User: What is the target?

Reply: It is uL23, a protein of the large ribosomal subunit.

User: Here are the sequences, numbered sequentially along each chain.

Target: MDAKINYPVISEKAVNMIETQNKITFIVTKDATKPEVKKAVEDRYKVKVEKVNMLRDMNGRKKAIVKLTKEFKASELASKIGMI

Starting antibody Fv: VH: EVQLQQSGTVLARPGASVKMSCEASGYDFTDLYFHWVKQRPGQGLEWIGAIKLESGETSYIQKFKGKAKLTAVTSTTSVYMELSSLTNEDSAVYYCTLSIMLNNLLYWGQGTLVTVSA VL: EIVLTQSPVTLSVTPGDSVSLSCRASRDVDDLLHWFQQTSHESPRLLIKYISRRASGIPSRFSGSGSGTDFTLSINSVETEDFGMYFCQQGLGLPLTFGGGTKLEIK

Structure prediction before any mutation:
């Protein structure tokens, strides 16, 4: 199963969640499901995902808010993938 | 630290083909995107195309479809670009760049100079 | 294909001057607008990512701003090592595209 993740969301709200809630937000493909995003993030970035929440923004883009398990710091992952 | 090592300078004749390489090291992700960028002397940067390392899926700007061919070898984390039917217009430096997310050209190779002359 | 138009093509300044370089996109590129610097005959290097975030090791005299389709790279008090080419790049979609570049040269 191919990765469904397009690019990160860099809004002030999304960046704040990295440090305060251990969450990284991505724009994902329209057909992406929570299990697919979880698997893609875990396999691609070598982390464990606690949960994925999905929503659409005002432009119709599908967002996935990905919370990592406590053993992984979202801030470290964000730095490695060039978000921050 | 991620590093990209490109193959050396190429001297070629018009009509020939050239194949250049780019090898990545120092990464710990599996789904990497390699991009190729052309720069003629004194000119700007021109995106040629990209290849997704894991799947081998490629994308090219229209100008380079049929001209450039990208391939990948996952075991060595290497990608190759072959340019065919060379002309003087192909004389340029060709950069390999790496993105972890498709849209972010974080790491750049040192460039491969291609000179096409009779 | 998203076209990026940079202006001016060439900007001649004296060290110590402050300058602004413009990049205009043919459509909204969200936050996916990056700036690269290329000095001498070296590879381009990432200067500013996501409109306004300086890449690691980039001096604070470099800053980026803008939104939607209009973006600006600012250099406060140009230093001699800053002369060279500057390119904007959009990462919203394939094909990725660069602006034509602005040459920053000594007056």
């Amino acid at each position: 199963m191919d990765a469904k993740i397009n690019y990160p969301v860099i809004s002030e709200k999304a960046v704040n969640m990295i440090e305060t809630q251990n969450k990284i937000t991505f724009i994902v493909t329209k057909d992406a499901t929570k299990p697919e995003v979880k698997k893609a993030v875990e396999d691609r970035y070598k982390v464990k995902v606690e949960k994925v929440n999905m929503l659409r923004d005002m432009n119709g883009r599908k967002k996935a808010i990905v919370k990592l398990t406590k053993e992984f710091k979202a801030s470290e992952l964000a730095s490695k993938i060039g978000m921050i | 630290e991620v590093q990209l090592q490109q193959s050396g300078t190429v001297l070629a004749r018009p009509g020939a083909s050239v194949k250049m390489s780019c090898e990545a090291s120092g990464y710990d992700f599996t789904d990497l995107y390699f991009h190729w960028v052309k720069q003629r002397p004194g000119q700007g940067l021109e995106w040629i195309g990209a290849i997704k390392l894991e799947s081998g899926e490629t994308s090219y700007i229209q100008k380079f479809k049929g001209k450039a061919k990208l391939t990948a070898v996952t075991s060595t984390t290497s990608v190759y670009m072959e340019l065919s039917s060379l002309t003087n217009e192909d004389s340029a430096v060709y950069y390999c760049t790496l993105s972890i997310m498709l849209n972010n050209l974080l790491y750049w190779g040192q460039g491969t100079l291609v000179t096409v002359s009779a | 294909e998203i076209v990026l138009t940079q202006s001016p093509v060439t900007l001649s300044v004296t060290p110590g001057d402050s300058v602004s370089l413009s990049c205009r996109a043919s459509r909204d590129v969200d936050d996916l607008l990056h700036w690269f610097q290329q000095t001498s005959h070296e590879s381009p290097r990432l200067l500013i990512k996501y409109i306004s975030r300086r890449a690691s090791g980039i001096p604070s005299r470099f800053s980026g701003s803008g939104s939607g389709t209009d973006f600006t790279l600012s250099i406060n008090s140009v230093e001699t090592e800053d002369f060279g080419m500057y390119f904007c790049q959009q990462g919203l979609g394939l094909p990725l595209t660069f602006g034509g570049g602005t040459k920053l040269e000594i007056k």

Where is the site?

Reply: It spans the target's N-terminal stretch from Met1 to Ile10, strand residues Phe26 and Arg61, the region from Asp43 to Lys46, and the C-terminal helix and tail. All structures and outcomes here are computed, not measured. Each trial is compared with the template, the best design so far.

User: In CDR-H3, Met101 packs against the target's Tyr7, Pro8, Phe26 and Ile81, while Leu102 has no stable contact. Does heavy-chain M101R/L102F affect binding?

Reply: It seems to: predicted binding weakens sharply, and no reliable pose emerges. Arginine probably suits that hydrophobic patch poorly, though the mutations are not separated.

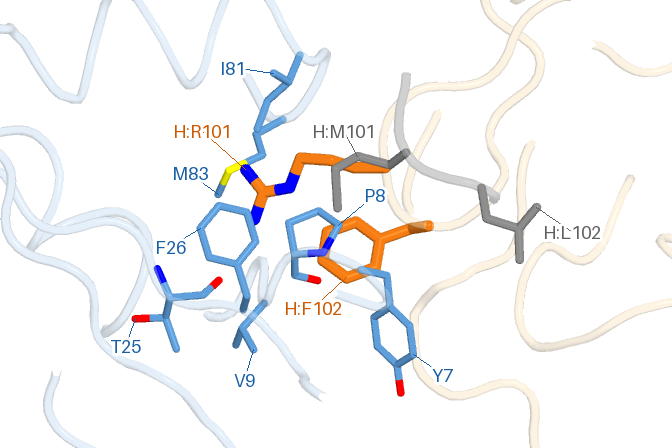
Heavy-chain M101R/L102F overlaid on the template's pose near target Tyr7, Pro8, Phe26 and Ile81, with old side chains gray, new ones orange and target residues blue. The close-ups each come from a single predicted structure, whose polar contacts are dashed; the discussion ignores those that don't recur across predictions.

User: Asp28 in CDR-H1 forms a salt bridge with target Lys80, which Tyr107 in CDR-H3 grazes. Is heavy-chain D28H/Y107R beneficial, detrimental or neutral?

Reply: Detrimental, by prediction, with the pose uncertain. Removing an acid and adding a positive charge beside a lysine may both be costly.

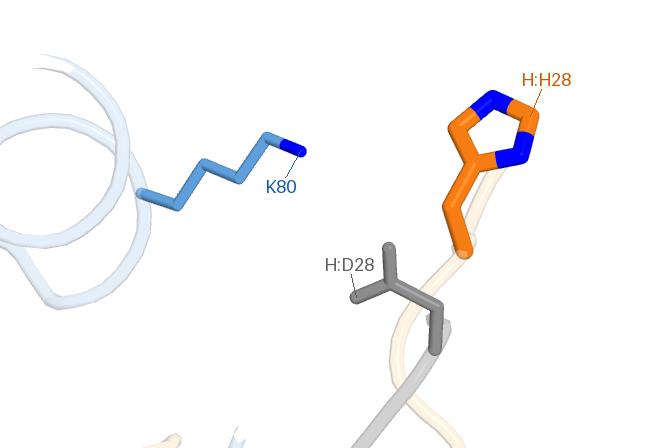
Heavy-chain D28H with target Lys80.

User: Heavy-chain Phe29 lies against target Tyr45, Leu77, Lys80 and Ile81, Met101 fills its patch, and Asn103 brushes Asn6 and Tyr7. Light-chain Leu32 also meets Tyr7. What does heavy-chain F29Y/M101F/N103F with light-chain L32F do?

Reply: It impairs predicted binding and leaves the placement unresolved. So much added aromatic bulk may crowd the interface.

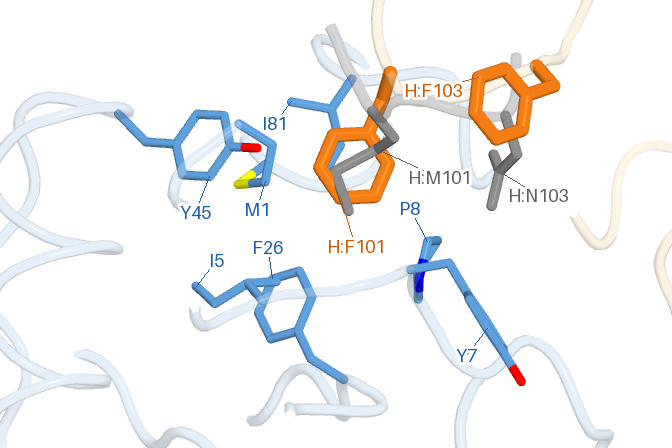
Heavy-chain M101F/N103F near target Tyr7, Pro8, Phe26 and Ile81.

User: Arg53 in CDR-L2 rests on target Ile10, and Leu92 in CDR-L3 on Tyr7. Does light-chain R53H/L92V bind more tightly or more loosely?

Reply: More loosely, in the prediction, without a trustworthy pose. Histidine may lack the reach of arginine's long stem, but either mutation could be responsible.

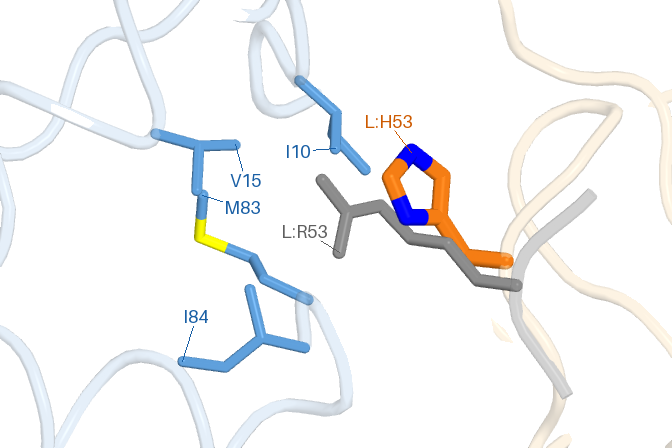
Light-chain R53H near target Ile10, Val15, Met83 and Ile84.

User: Heavy-chain Asp31 forms a salt bridge with target Arg44, and Ile100 packs against Ile81. Asn103 skims Asn6 and Tyr7, and Asn104 skims Ile81 and Gly82. Is heavy-chain D31G/I100P/N103L/N104R a gain, a loss or neutral?

Reply: A predicted loss, with no settled pose. Glycine gives up the charge pairing and proline may distort CDR-H3, although no single cause is isolated.

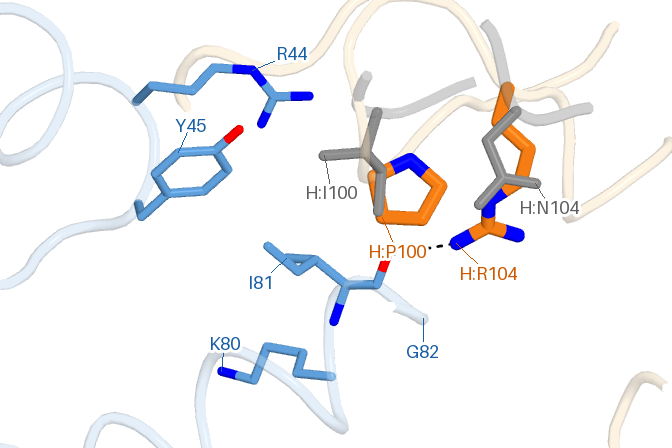
Heavy-chain I100P/N104R near target Arg44, Tyr45, Ile81 and Gly82.

User: Leu32 in CDR-L1 packs against target Tyr7. Does light-chain L32V make the binder stick better?

Reply: Yes, predicted binding improves, and this becomes the template. Valine still meets Tyr7, while heavy-chain Phe29 loses touch with target Leu77. The smaller side chain may fit the ring more comfortably, but the contacts do not explain the gain.

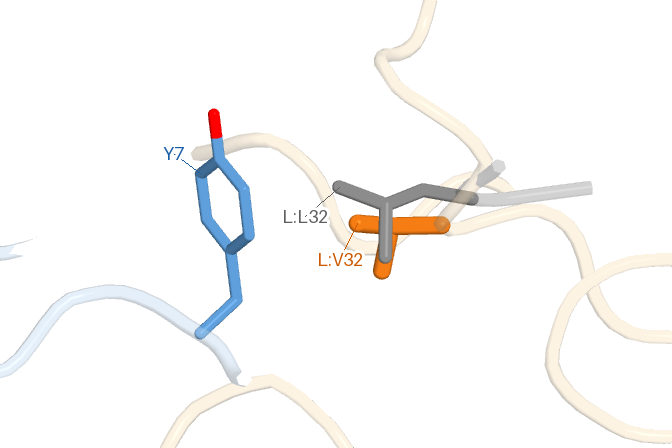
Light-chain L32V with target Tyr7.

User: Heavy-chain Tyr33 contacts target Met1 and Arg44, Met101 its hydrophobic patch, and Leu106 Gly82. Light-chain Tyr50 covers Pro8, Ile10 and Met83. Does heavy-chain Y33A/M101I/L106I with light-chain Y50W affect binding?

Reply: It seems to: modelled binding weakens greatly, and no dependable pose remains. Removing one ring, enlarging another and reshaping CDR-H3 side chains probably spoils the fit.

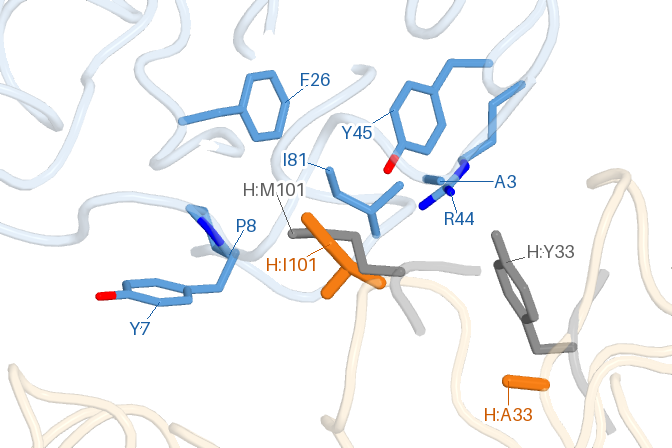
Heavy-chain Y33A/M101I near target Tyr7, Phe26, Arg44 and Ile81.

User: Heavy-chain Thr30 hydrogen-bonds to the target's Asp43 backbone and touches Lys46, and light-chain Leu92 meets Tyr7. Which label fits heavy-chain T30I with light-chain L92V?

Reply: Neutral, as predicted, so the template stays. Ile30 loses the hydrogen bond but keeps Lys46, and Val92 still reaches Tyr7. Valine's apparent tolerance points toward R53H in the earlier loss, though the template differs.

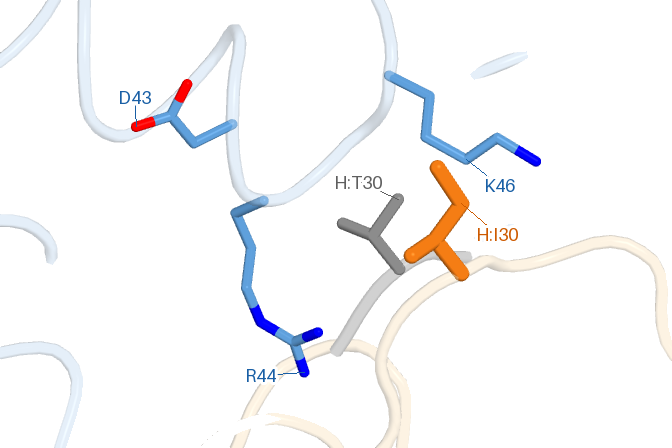
Heavy-chain T30I near target Asp43, Arg44 and Lys46.

User: Phe29 now contacts target Tyr45, Lys80 and Ile81. Glu57 in CDR-H2 touches Met1 and hydrogen-bonds to its backbone. What does heavy-chain F29L/E57Q do?

Reply: It severely impairs predicted binding. Leu29 retains only Tyr45, while Gln57 stays on Met1 and bonds to the Asp2 backbone instead. The likelier cause is that leucine cannot span the surface the ring covers.

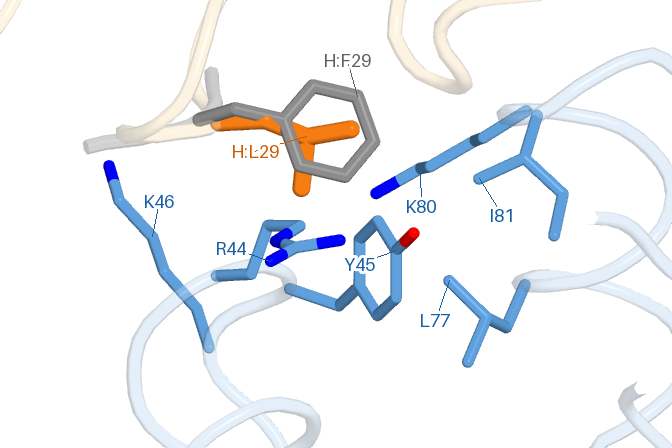
Heavy-chain F29L near target Tyr45, Leu77, Lys80 and Ile81.

User: Framework Lys49 hydrogen-bonds to the backbone of target Gly82 and Ile84, and neighboring Tyr50 covers Pro8, Ile10 and Met83. Is light-chain K49R/Y50R tighter or looser?

Reply: Far looser, by prediction, with no clear placement. Arginine may be a poor substitute for a ring on nonpolar residues, or may disturb lysine's bonding geometry.

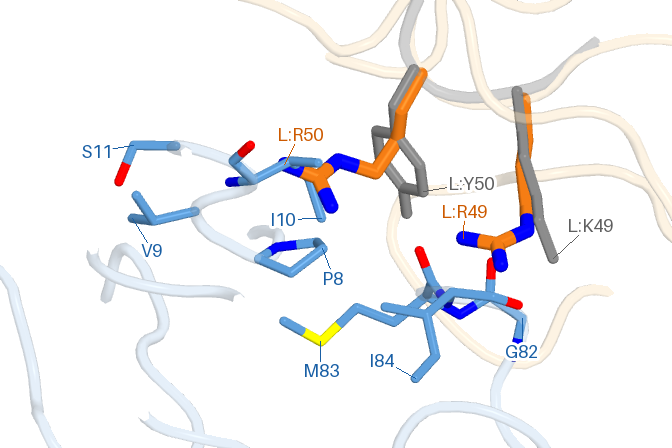
Light-chain K49R/Y50R overlaid on the template's pose near target Pro8, Ile10, Gly82 and Ile84.

User: Ser99 grazes target Arg44. Ile100 bonds to Arg44 through its own backbone and packs against Tyr45 and Ile81. Gain, loss or neutral for heavy-chain S99Q/I100P?

Reply: A large predicted loss, with the pose undetermined. Proline lacks a backbone NH and restricts the loop, which could explain both losses involving it, though it never appears alone.

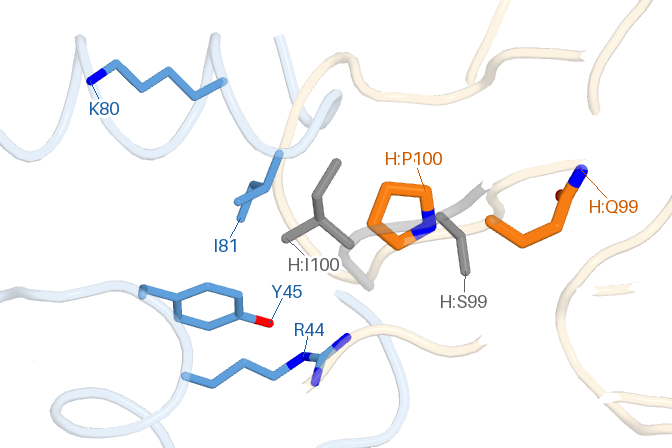
Heavy-chain S99Q/I100P overlaid on the template's pose near target Arg44, Tyr45 and Ile81.

User: Glu57 bonds to target Met1, and Met101 contacts Tyr7, Pro8, Phe26 and Ile81. Does heavy-chain E57D/M101I stick better?

Reply: No, predicted binding gets worse. Asp57 touches Met1 without the hydrogen bond, and Ile101 loses Tyr7 and Phe26. Methionine's long, flexible chain plausibly reaches where a branched one cannot.

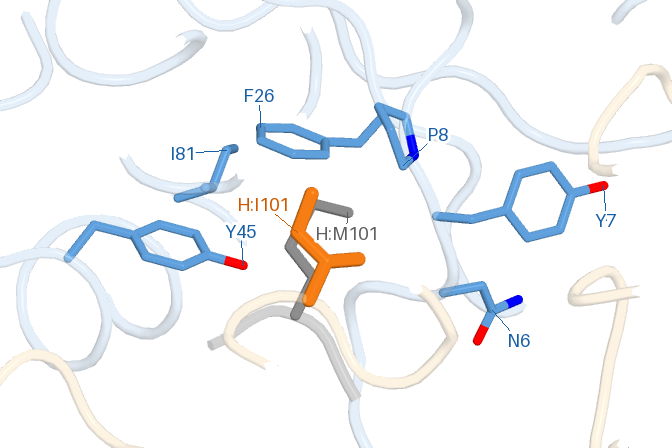
Heavy-chain M101I near target Tyr7, Pro8, Phe26 and Ile81.

User: Heavy-chain Ala50 brushes target Met1. Light-chain Val32 and Leu92 meet Tyr7, and Tyr50 covers Pro8, Ile10 and Met83. Does heavy-chain A50V with light-chain V32I/Y50R/L92M affect binding?

Reply: It seems to: predicted binding falls steeply, with no credible pose. Y50R recurs from another large loss, making it a suspect without proving the case.

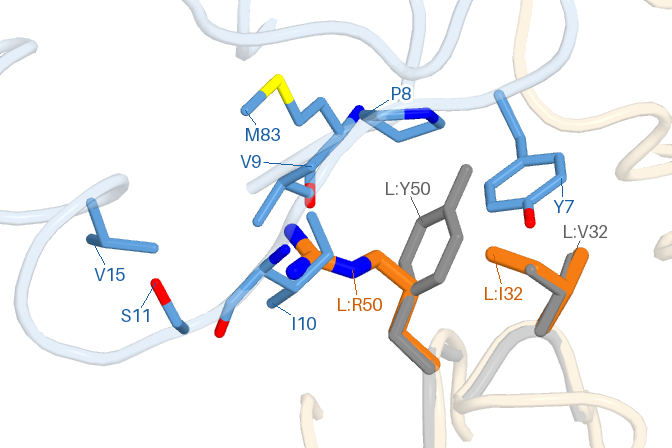
Light-chain V32I/Y50R overlaid on the template's pose near target Tyr7, Pro8, Ile10 and Met83.

User: Asp31 in CDR-L1 has no lasting target contact. Is light-chain D31S beneficial, detrimental or neutral?

Reply: Neutral in the prediction, and it is not kept. Serine makes no stable contact either, which probably explains the indifference.

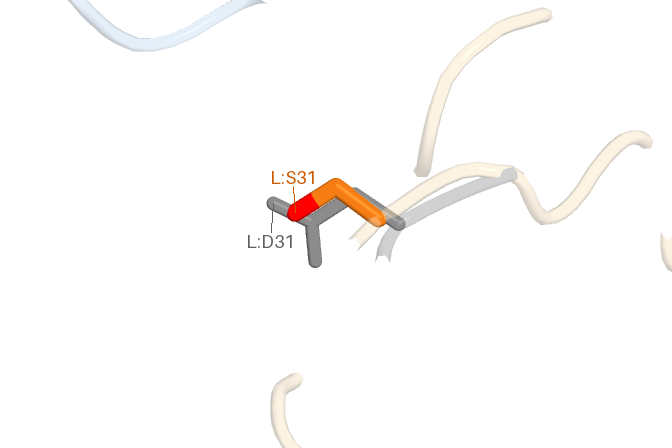
Light-chain D31S, with no target residue close enough to draw.

User: Heavy-chain Phe29 contacts target Tyr45, Lys80 and Ile81, Leu32 grazes Arg44, and Tyr33 meets Met1 and Arg44. Light-chain Leu92 meets Tyr7. What does heavy-chain F29W/L32F/Y33W with light-chain L92Y do?

Reply: It greatly impairs predicted binding, leaving no reliable pose. Every replacement is larger, so crowding is a reasonable guess.

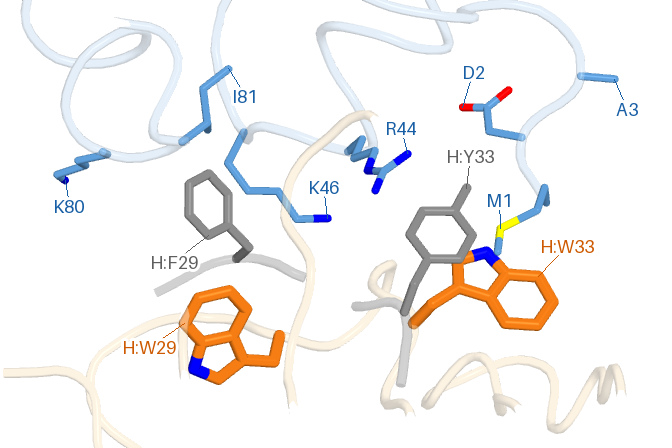
Heavy-chain F29W/Y33W near target Met1, Arg44, Lys80 and Ile81.

User: Heavy-chain Glu57 bonds to the target's Met1 backbone, and Asn104 to that of Ile81 and Gly82. Light-chain Arg27 and Asp31 make no steady contact. Is heavy-chain E57D/N104G with light-chain R27I/D31S tighter or looser?

Reply: Tighter, by prediction, and all four mutations enter the template. Those hydrogen bonds disappear: Asp57 only grazes Met1, Gly104 grazes Asn6, and light-chain Ile27 and Ser31 stay clear. Heavy-chain Phe29 regains target Leu77, Met101 reaches Ile5 and Leu102 reaches Ala3, while Leu106 leaves Gly82. Glycine may let CDR-H3 resettle, but no mutation can take sole credit. E57D's presence here also suggests that M101I drove their joint loss.

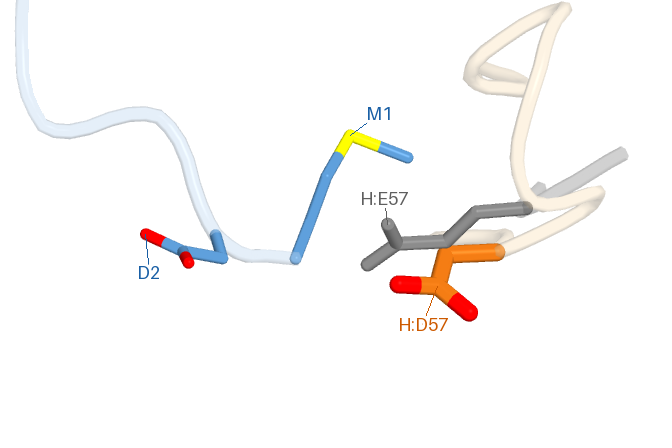
Heavy-chain E57D near target Met1 and Asp2.

User: Thr30 hydrogen-bonds to the target's Asp43 backbone, and Gly104 skims Asn6. Gain, loss or neutral for heavy-chain T30S/G104L?

Reply: A predicted gain, and both are kept. Ser30 preserves the bond, and Leu104 packs against Gly82. Heavy-chain Tyr33 gains a hydrogen bond to target Arg44, and light-chain Leu94 reaches Met1. CDR-H3 loses its Ile5 and Ala3 contacts and a backbone bond from Asn103 to Asn6. Leucine may help by covering the backbone that Gly82 leaves exposed, though the mutations are not separated.

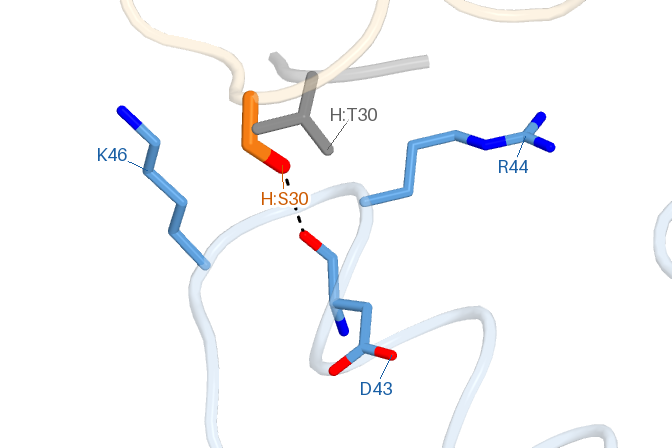
Heavy-chain T30S near target Asp43, Arg44 and Lys46.

User: Which design is best overall?

Reply: That one, with a confidently modelled interface and far better predicted binding than the start. It carries heavy-chain T30S/E57D/N104L and light-chain R27I/D31S/L32V.

Final design: VH: EVQLQQSGTVLARPGASVKMSCEASGYDFSDLYFHWVKQRPGQGLEWIGAIKLESGDTSYIQKFKGKAKLTAVTSTTSVYMELSSLTNEDSAVYYCTLSIMLNLLLYWGQGTLVTVSA VL: EIVLTQSPVTLSVTPGDSVSLSCRASIDVDSVLHWFQQTSHESPRLLIKYISRRASGIPSRFSGSGSGTDFTLSINSVETEDFGMYFCQQGLGLPLTFGGGTKLEIK

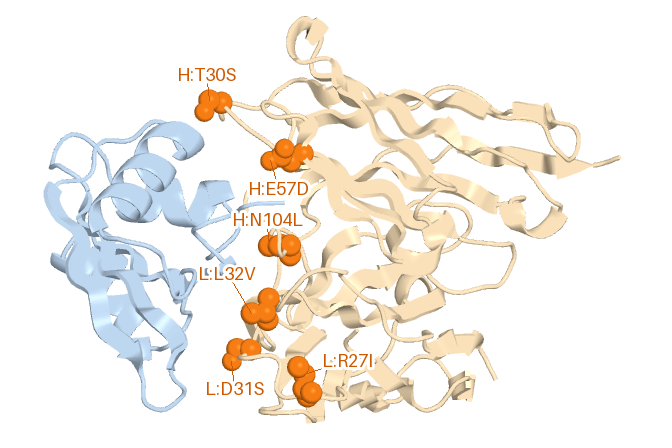
The final complex, target pale blue and binder pale orange, with side chains that differ from the start as orange spheres.

User: What does this target want from a binder?

Reply: The predictions favor closely fitted hydrophobic side chains. On the heavy chain, that means Phe29 against target Tyr45, Leu77, Lys80 and Ile81, Ile100 against Tyr45 and Ile81, and flexible Met101 across Tyr7, Pro8, Phe26 and Ile81, with Leu104 and Leu106 over Gly82. On the light chain, they favor small Val32 and aliphatic Leu92 on target Tyr7, Tyr50 over Pro8 and Ile10, and long Arg53 on Ile10.

Polar contacts surround this core. Heavy-chain Asp28 and light-chain Asp30 pair with target Lys80 and Arg61, respectively. Heavy-chain Tyr33 bonds to Arg44, while heavy-chain Ser30 and light-chain Lys49 bond to the target's backbone.

The predictions disfavor arginine at heavy-chain 101 or light-chain 50, proline at heavy-chain 100, shorter branched replacements for Phe29 or Met101, and several enlarged aromatics at once. These warnings come from combined mutations, so each remains an inference.